# Mutational analysis of a minibinder against a Helicobacter DNA repair methyltransferase

The target was methylated-DNA--protein-cysteine methyltransferase from Helicobacter, an enzyme that repairs alkylated guanine in DNA. The site comprised an exposed strand, its flanking loops and a neighbouring helical surface.

Target sequence: MTLYHYYFKTPKSFPLEYLHLCANESHLLRLDFDATNFSHHTPMNTPLKLSVQALERYFLGQLFEFDAPLDLIGTFFQKQVWSALMTIPYGKTKSYDEIAKLINNPKSCRAIGNANRNNPISLIVPCHRVVRKNGALGGYNGGIEVKKWLLEFESKILNERAKNFLIS

Starting minibinder, 65 residues: MRYRRLRLRDADNPDADGLYLFIRRRPDEPDTSYVYARRGRSELPPDADPDSNWIPLPEFLRRLR

Predicted structure:
Amino acid sequence: MTLYHYYFKTPKSFPLEYLHLCANESHLLRLDFDATNFSHHTPMNTPLKLSVQALERYFLGQLFEFDAPLDLIGTFFQKQVWSALMTIPYGKTKSYDEIAKLINNPKSCRAIGNANRNNPISLIVPCHRVVRKNGALGGYNGGIEVKKWLLEFESKILNERAKNFLIS
Amino acid sequence: MRYRRLRLRDADNPDADGLYLFIRRRPDEPDTSYVYARRGRSELPPDADPDSNWIPLPEFLRRLR
């Protein structure tokens, strides 16, 4: 299977310099918070181009749902969790126990945390939007500073849109 | 119509055909996500009725095998 790789340069304010994207011929497979830039790149294929274009718009505050095709490989439980994460809207959060109820497994909060840590396509599958019931952030693949940045960024963009009434 | 596309594959059998999910929210129900699911095909079929063939995500997750 041919794999395609791209290292996306983040805005200066973001805590990590690069995101690493990996795709096969037809779907995005991974988005990792790898800070190391490797000099070897492959040509961008269609799923990478779609993903990179969406990330550019996301960091400009212009994209609120990703539509690149995703390919998630996991256990039955992981797939339930990751599918449930897809329902959390931009700028909103759910608690671990709300996700547990959504997947019909109300005692699974700790296991949901583990499934979130194993999320293969961070940011796009929005595990950063899951927080503790008391509002504490919990853990995150890119570290807590990345999670905080993403949540604050999305909240700021929504607030700016509401104040400016520029949505049409 | 906007929808998210994802393929779900089993870790124990990743070479088998996947389950393809199309996930959307309806404008009149912004807090509810709906799912259309099919095996072995990556495209939404032309006869998919956006309103009648989609089920709420919690119901879909109860049926996921």
């Amino acid at each position: 299977m041919t794999l395609y790789h791209y290292y996306f340069k983040t805005p200066k304010s973001f805590p990590l310099e690069y995101l690493h994207l990996c795709a096969n011929e037809s779907h995005l497979l991974r988005l990792d918070f790898d800070a190391t830039n490797f000099s070897h790149h492959t040509p961008m294929n269609t799923p990478l181009k779609l993903s990179v274009q969406a990330l550019e718009r996301y960091f400009l505050g212009q994209l609120f749902e990703f539509d690149a095709p995703l390919d998630l490989i996991g256990t039955f439980f992981q797939k339930q969790v990751w599918s449930a994460l897809m329902t959390i809207p931009y700028g909103k959060t759910k608690s671990y126990d709300e996700i547990a109820k959504l997947i019909n497994n109300p005692k699974s909060c700790r296991a949901i945390g583990n499934a979130n840590r194993n999320n293969p396509i961070s940011l796009i599958v929005p595990c950063h939007r899951v927080v503790r019931k008391n509002g504490a952030l919990g853990g995150y693949n890119g570290g807590i500073e990345v999670k905080k940045w993403l949540l604050e960024f999305e909240s700021k963009i929504l607030n700016e849109r509401a104040k400016n009434f520029l949505i049409s | 119509m906007r929808y998210r596309r994802l393929r779900l594959r089993d870790a124990d059998n990743p070479d088998a055909d996947g389950l393809y999910l199309f996930i959307r929210r309806r404008p009149d129900e912004p807090d509810t996500s709906y799912v259309y699911a099919r095996r072995g095909r990556s495209e939404l079929p032309p006869d998919a009725d956006p309103d009648s063939n989609w089920i709420p995500l919690p119901e879909f997750l109860r049926r996921l095998r």

The binder's first strand initially paired with the backbone of target L70, L72 and G74, while its helix lay against target Q80, T87 and L102. All structures and binding outcomes described here were computed, and none was measured. Each trial introduced mutations into the reference, meaning the best binder so far, and was judged against it.

## 1. S33V/R38G

Both mutations fell in binder loops, where S33 rested against target T87 and R38 had no stable partner. The variant was predicted to bind better and became the reference. V33 still met T87, and binder L61 traded target I103 for A84, although binder D10 lost its salt bridge to target K79. Valine may suit the methyl group of T87, but its contribution could not be separated from that of R38G.

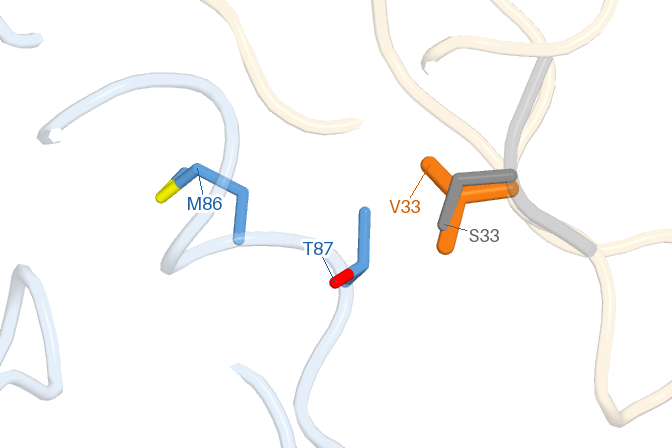
S33V beside target M86 and T87, with the old side chain gray, the new one orange and target residues blue. The close-ups each come from a single predicted structure, whose polar contacts are dashed; the text follows the consensus of the predictions, so the two can differ.

## 2. R4F/D10Q

In the binder's first strand, R4 packed against target F66 and M86 and hydrogen-bonded to the backbone of F66 and I124; D10 only grazed target I73, G74 and K79. Predicted binding was far worse. F4 preserved the packing without the hydrogen bonds, and Q10 bonded to K79. A rigid ring may fit poorly where a flexible chain had lain, though D10Q could also have contributed.

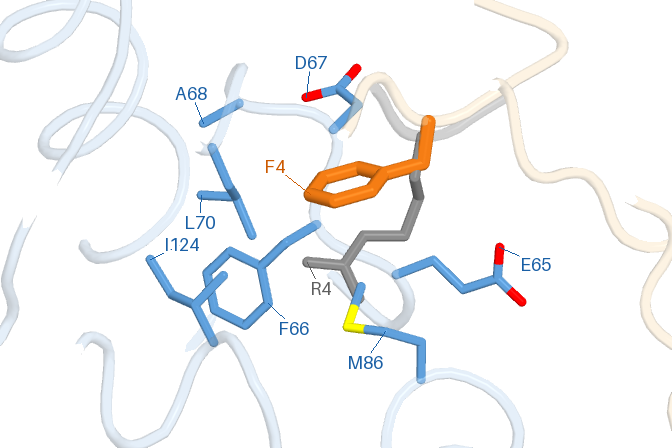
R4F with target F66, M86, I124 and their neighbours.

## 3. A11Q/R25Y

Binder loop residue A11 paired with the backbone of target G74. R25, in another loop, formed a salt bridge with target E65, bonded to the T87 backbone and touched P89. This pair was predicted to bind worse. Q11 added contact with target T75, while Y25 kept everything except the salt bridge, making the lost charge pairing a plausible cause.

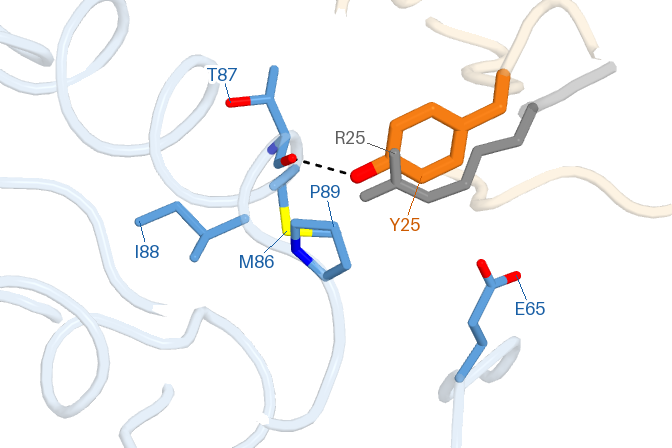
R25Y with target E65, T87 and P89.

## 4. L8F/V33S

L8, in the binder's first strand, lay against target L72 and K79, and loop residue V33, here returned to serine, touched target T87. The prediction was for worse binding. Both replacements kept their partners, but binder I23 lost contact with target M86. The larger ring may have shifted the binder, or the reversion may have undone an earlier gain.

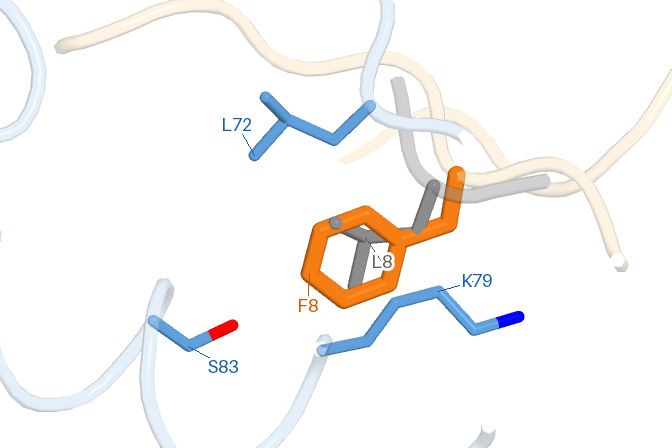
L8F with target L72, K79 and S83.

## 5. R4K/L61M

Binder R4 bonded to the backbone of target F66 and I124, and L61, on the binder helix, packed against target Q80 and A84. The variant was predicted to bind worse. K4 left F66 and I124, instead pairing with target E65 and bonding to the M86 backbone. M61 additionally reached target S83 and I103, while binder I23 lost M86. The added contacts apparently did not offset those displaced.

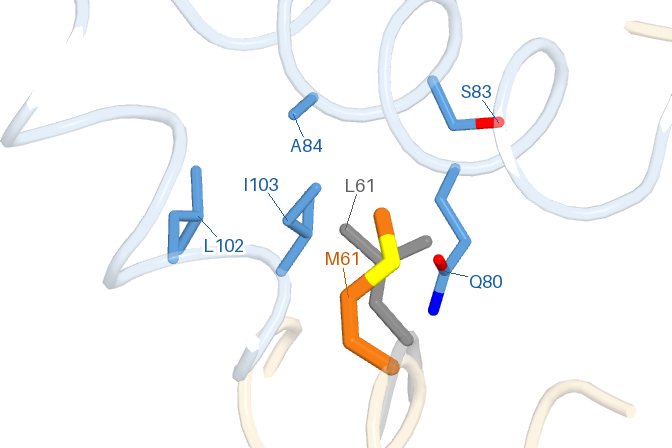
L61M with target Q80, S83, A84 and I103.

## 6. L6V/L8E

These leucines shared a face of the binder's first strand, L6 touching target L70 and L72, and L8 touching L72 and K79. Their replacement was predicted to bind far worse, and no reliable complex emerged. Shortening one side chain and placing a charge beside target L72 probably undermined the hydrophobic packing.

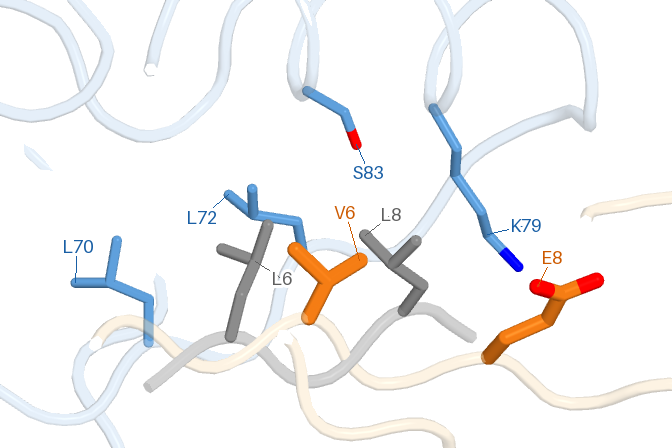
L6V/L8E with target L70, L72, K79 and S83.

## 7. R7I/R9E

On the strand's opposite face, binder R7 and R9 both formed salt bridges with target D71, and touched target H27 and I73 respectively. Binding was predicted to be far worse. The backbone pairing survived, but the salt bridges disappeared, E9 placed a negative charge near D71, and binder L6 lost target L72. Exchanging attraction for repulsion was the likely cause.

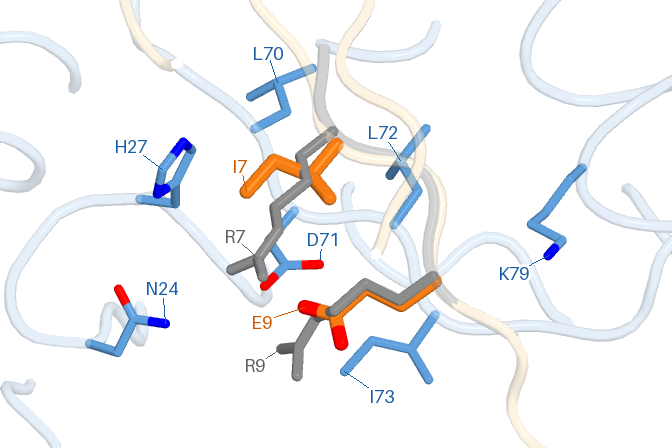
R7I/R9E with target H27, D71, I73 and surrounding residues.

## 8. L8T/A11G

Binder L8 covered target L72 and K79, while A11, just beyond the strand, packed against target G74 and paired with its backbone. The variant was predicted to bind far worse and could not be placed with confidence. Threonine's short, branched side chain may have reached the target poorly, and glycine may have loosened the end of the pairing.

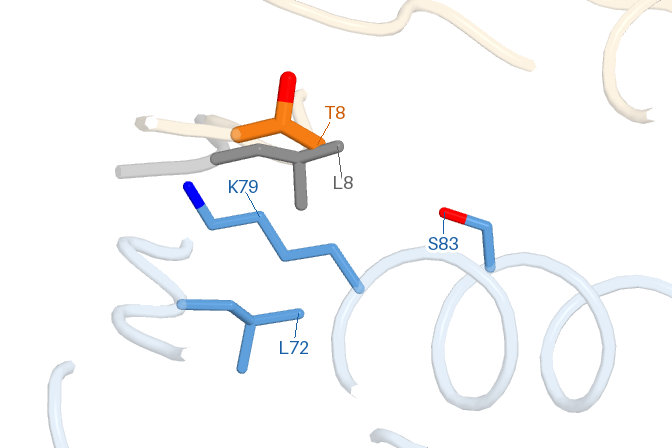
L8T with target L72, K79 and S83.

## 9. R5Y/E59A

Binder strand residue R5 bonded to the backbone of target D67, touched P69 and paired with L70; helix residue E59 had no persistent target contact. Worse binding was predicted. Y5 retained P69 and L70 and reached target H27, but lost the D67 bond. That loss may have mattered, although an indirect effect of E59A remained possible.

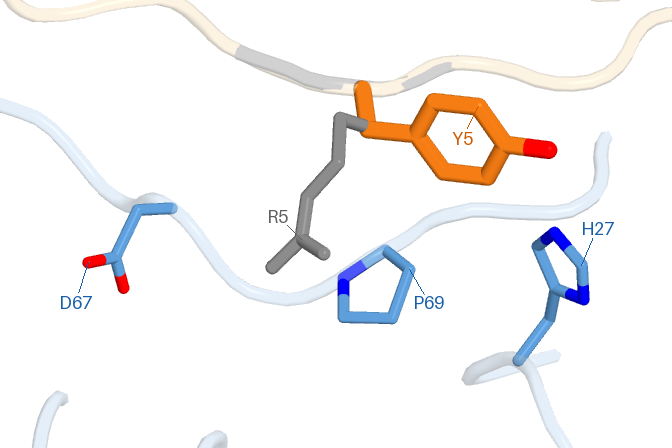
R5Y with target H27, D67 and P69.

## 10. L6I/L64M

Binder L6 sat against target L70 and L72, and L64, in the binder's terminal loop, touched target F76. Predicted to bind better, this variant became the reference. I6 extended its packing to target M86, and M64 to K79 and Q80, while binder Y20 replaced R7 against target H27. Either mutation could have improved the nonpolar fit, and isoleucine also tends to favor strand conformations.

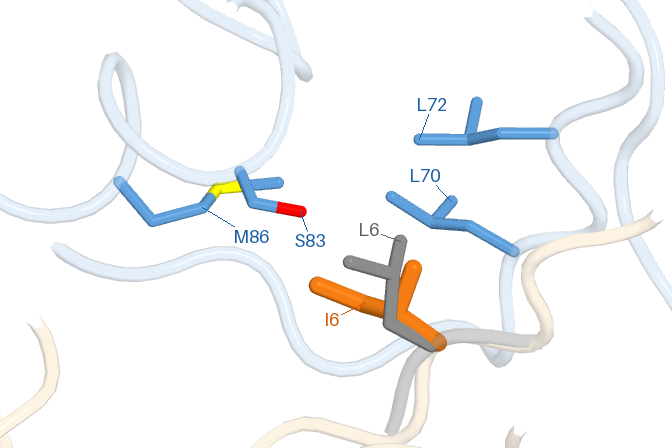
L6I with target L70, L72, S83 and M86.

## 11. N13D/E29D

Neither of these binder loop residues engaged the target consistently. Predicted binding was about the same, and the reference was retained. The aspartates likewise found no partners, and although binder M64 lost target K79, that contact seemed to matter little.

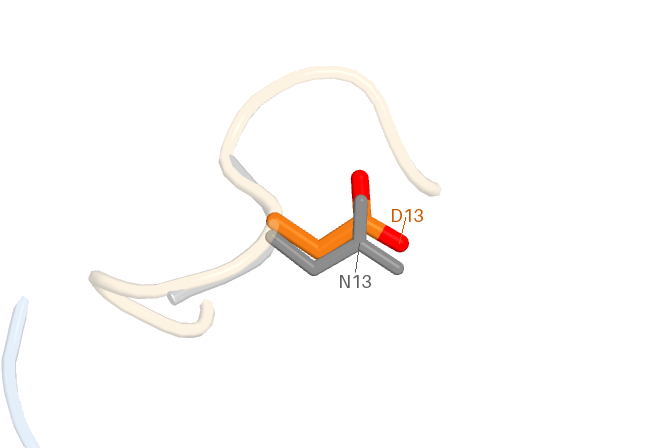
N13D, with no target residue near enough to be shown.

## 12. I6Y/L8F

In the binder strand, I6 packed against target L70, L72 and M86, and L8 against L72 and K79. The aromatic pair was predicted to bind far worse. Both rings kept these partners and reached target S83, Y6 through a hydrogen bond, while binder Y20 lost its bond to target H27. The contacts offered no clear explanation, but the rings may have crowded the space between the target's strand and helix.

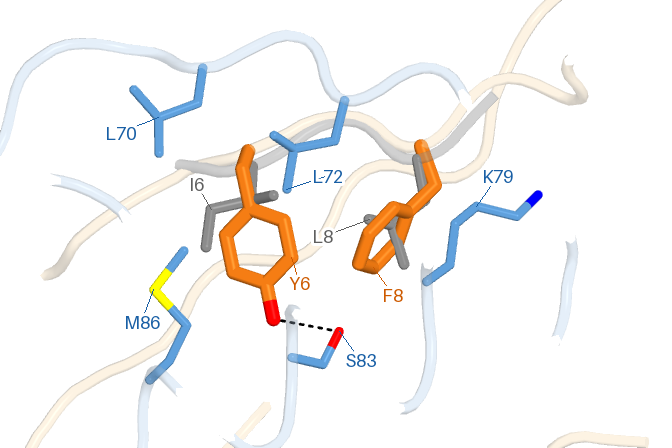
I6Y/L8F with target L70, L72, K79, S83 and M86.

## 13. R4Y/L8I

Binder R4 lay on target F66 and M86, bonding to the F66 and I124 backbone, while L8 bridged target L72 and K79. Far worse binding was predicted for this combination. Y4 packed without those bonds, I8 lost L72, and binder Y20 and L61 lost target H27 and Q80 respectively. As in trials 2 and 8, a ring at position 4 or branching near the backbone at position 8 may have fitted poorly.

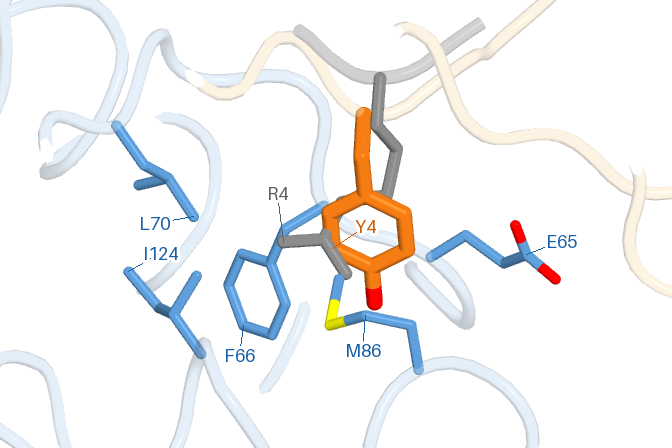
R4Y with target E65, F66, M86 and I124.

## 14. L19R/P56T

L19 and P56, in the binder's second and fourth strands, made no lasting contact with the target. The variant was predicted to bind better and was adopted as the reference. Neither new residue engaged the target, and binder Y20 lost its hold on target H27. The contacts therefore did not explain the gain, which may have arisen within the binder's own fold.

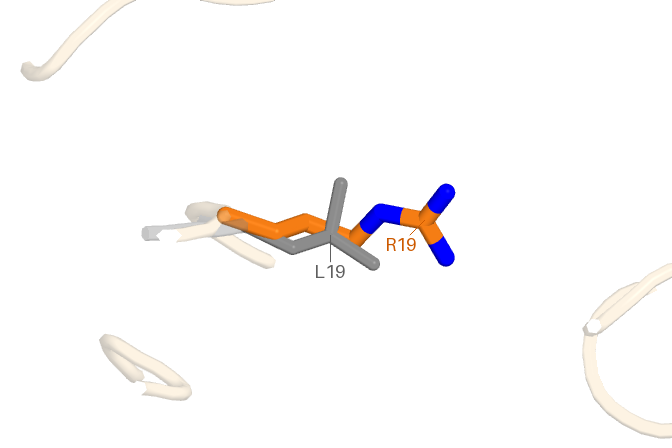
L19R, with no target residue close enough to appear.

## 15. R4M/R9F

In this reference, binder R4 formed a salt bridge with target E65, bonded to the F66 backbone and packed against F66 and M86. Binder R9 paired with target D71 and touched I73. The mutations gave far worse predicted binding. M4 packed against target F66, D67, L70 and M86, and F9 against D71 and I73, but neither could form a salt bridge. As in trial 7, removing the positive charge from position 9 was a plausible cause.

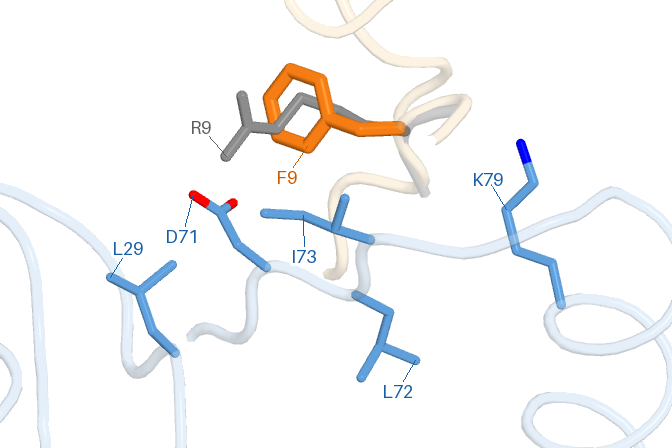
R9F with target D71, I73 and nearby residues.

## 16. R5L/Y20E

Binder R5 now contributed only backbone pairing with target L70, and Y20, in the second strand, scarcely reached target H27. The variant was predicted to bind worse. L5 touched target P69 and E20 bonded to H27, but binder R7 lost its salt bridge to target D71, and binder I6 and L57 lost target L70 and M86 respectively. The new glutamate may have drawn R7 away from D71.

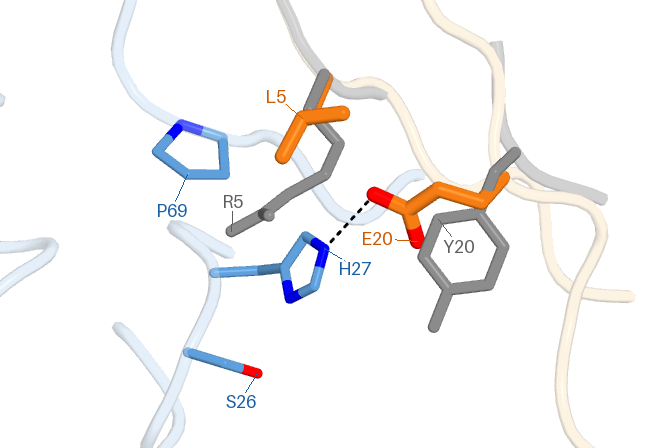
R5L/Y20E with target S26, H27 and P69.

## 17. R4H/R9Y

These binder strand arginines formed salt bridges with target E65 and D71 respectively. Their replacement was predicted to bind far worse, with no dependable binding arrangement. Largely uncharged rings would reproduce neither the charge nor the flexible reach of arginine, though the two effects could not be separated.

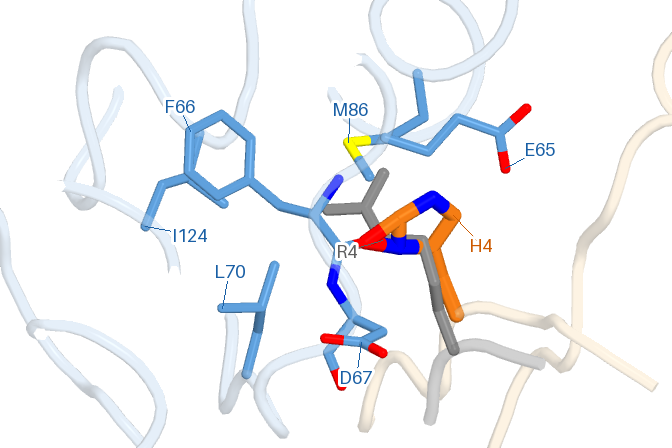
R4H with target E65, F66, M86 and their neighbours.

## 18. L21T/L57S

L21, in the binder's second strand, only brushed target S83, whereas helix residue L57 packed against target M86 and T87. Predicted binding was far worse, and the binder's position was uncertain. Small polar side chains probably removed packing at M86 and may also have weakened the binder's core.

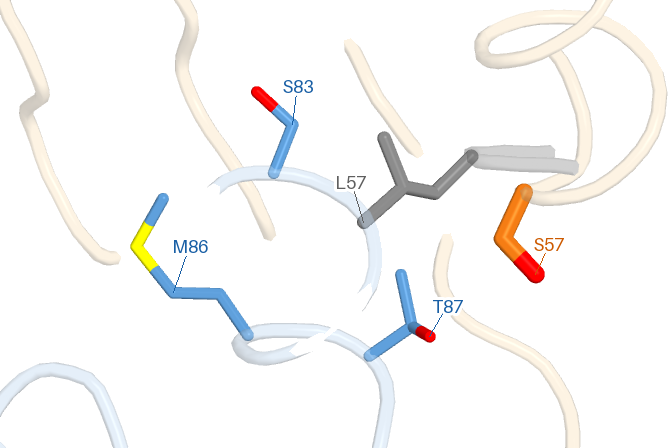
L57S with target S83, M86 and T87.

## 19. R4M/L8Q

Binder R4 engaged target E65, F66 and M86, and L8 rested on target L72 and K79. The variant was predicted to bind about as well as the reference and was not carried forward. M4 packed as in trial 15, while Q8 kept K79, lost L72 and hydrogen-bonded to target S83. Flexible, unbranched side chains thus appeared tolerable at both positions. The shared R4M also pointed to R9F as the main liability in trial 15, unless Q8 compensated here.

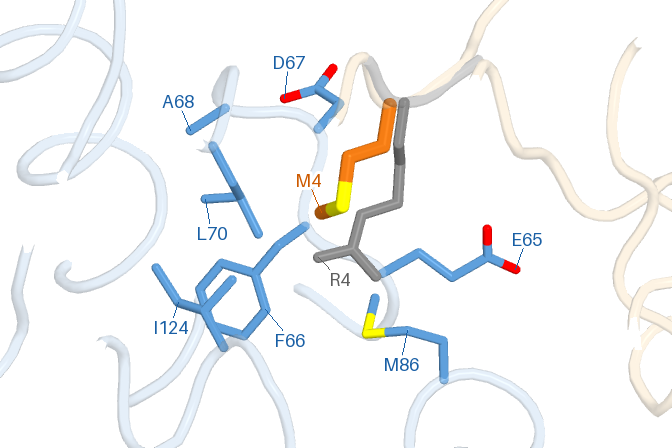
R4M with target F66, D67, L70, M86 and adjacent residues.

## The final design and the preferences of the site

The best design came from trial 14 and carried L6I/L19R/S33V/R38G/P56T/L64M. It was predicted to bind far better than the starting binder, with a confidently modelled interface.

Final sequence: MRYRRIRLRDADNPDADGRYLFIRRRPDEPDTVYVYAGRGRSELPPDADPDSNWITLPEFLRRMR

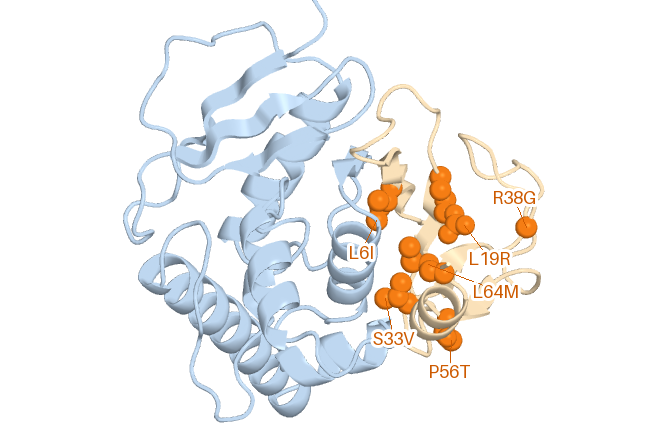
The final complex, with the target pale blue, the binder pale orange and side chains that differ from the start shown as orange spheres.

The predictions favored a binder whose positions 5, 7, 9 and 11 paired with the backbone of target L70, L72 and G74. Arginines at binder positions 7 and 9 complemented target D71, and every variant that replaced R9 was predicted to bind far worse. Binder R2, R4 and R25 matched the acidic loop containing target E65 and D67, and variants that kept R5 were also preferred. Position 4 accepted methionine in one pairing, but no variant with a ring there fared well.

On the strand's other face, the predictions favored medium-sized side chains: isoleucine at binder position 6, against target L70, L72 and M86, and leucine, or possibly glutamine, at position 8. Nonpolar binder residues I23, L57, P58, L61 and M64 completed the interface across the target's helical surface, including F76, Q80, M86, T87 and L102.

Because mutations were tested in pairs, individual assignments remained inferences. On that basis, the predictions argued against aromatic rings at binder positions 4, 6, 8 and 9, acidic or β-branched residues at position 8, negative charge near target D71, and small polar replacements for the leucines at binder positions 21 and 57.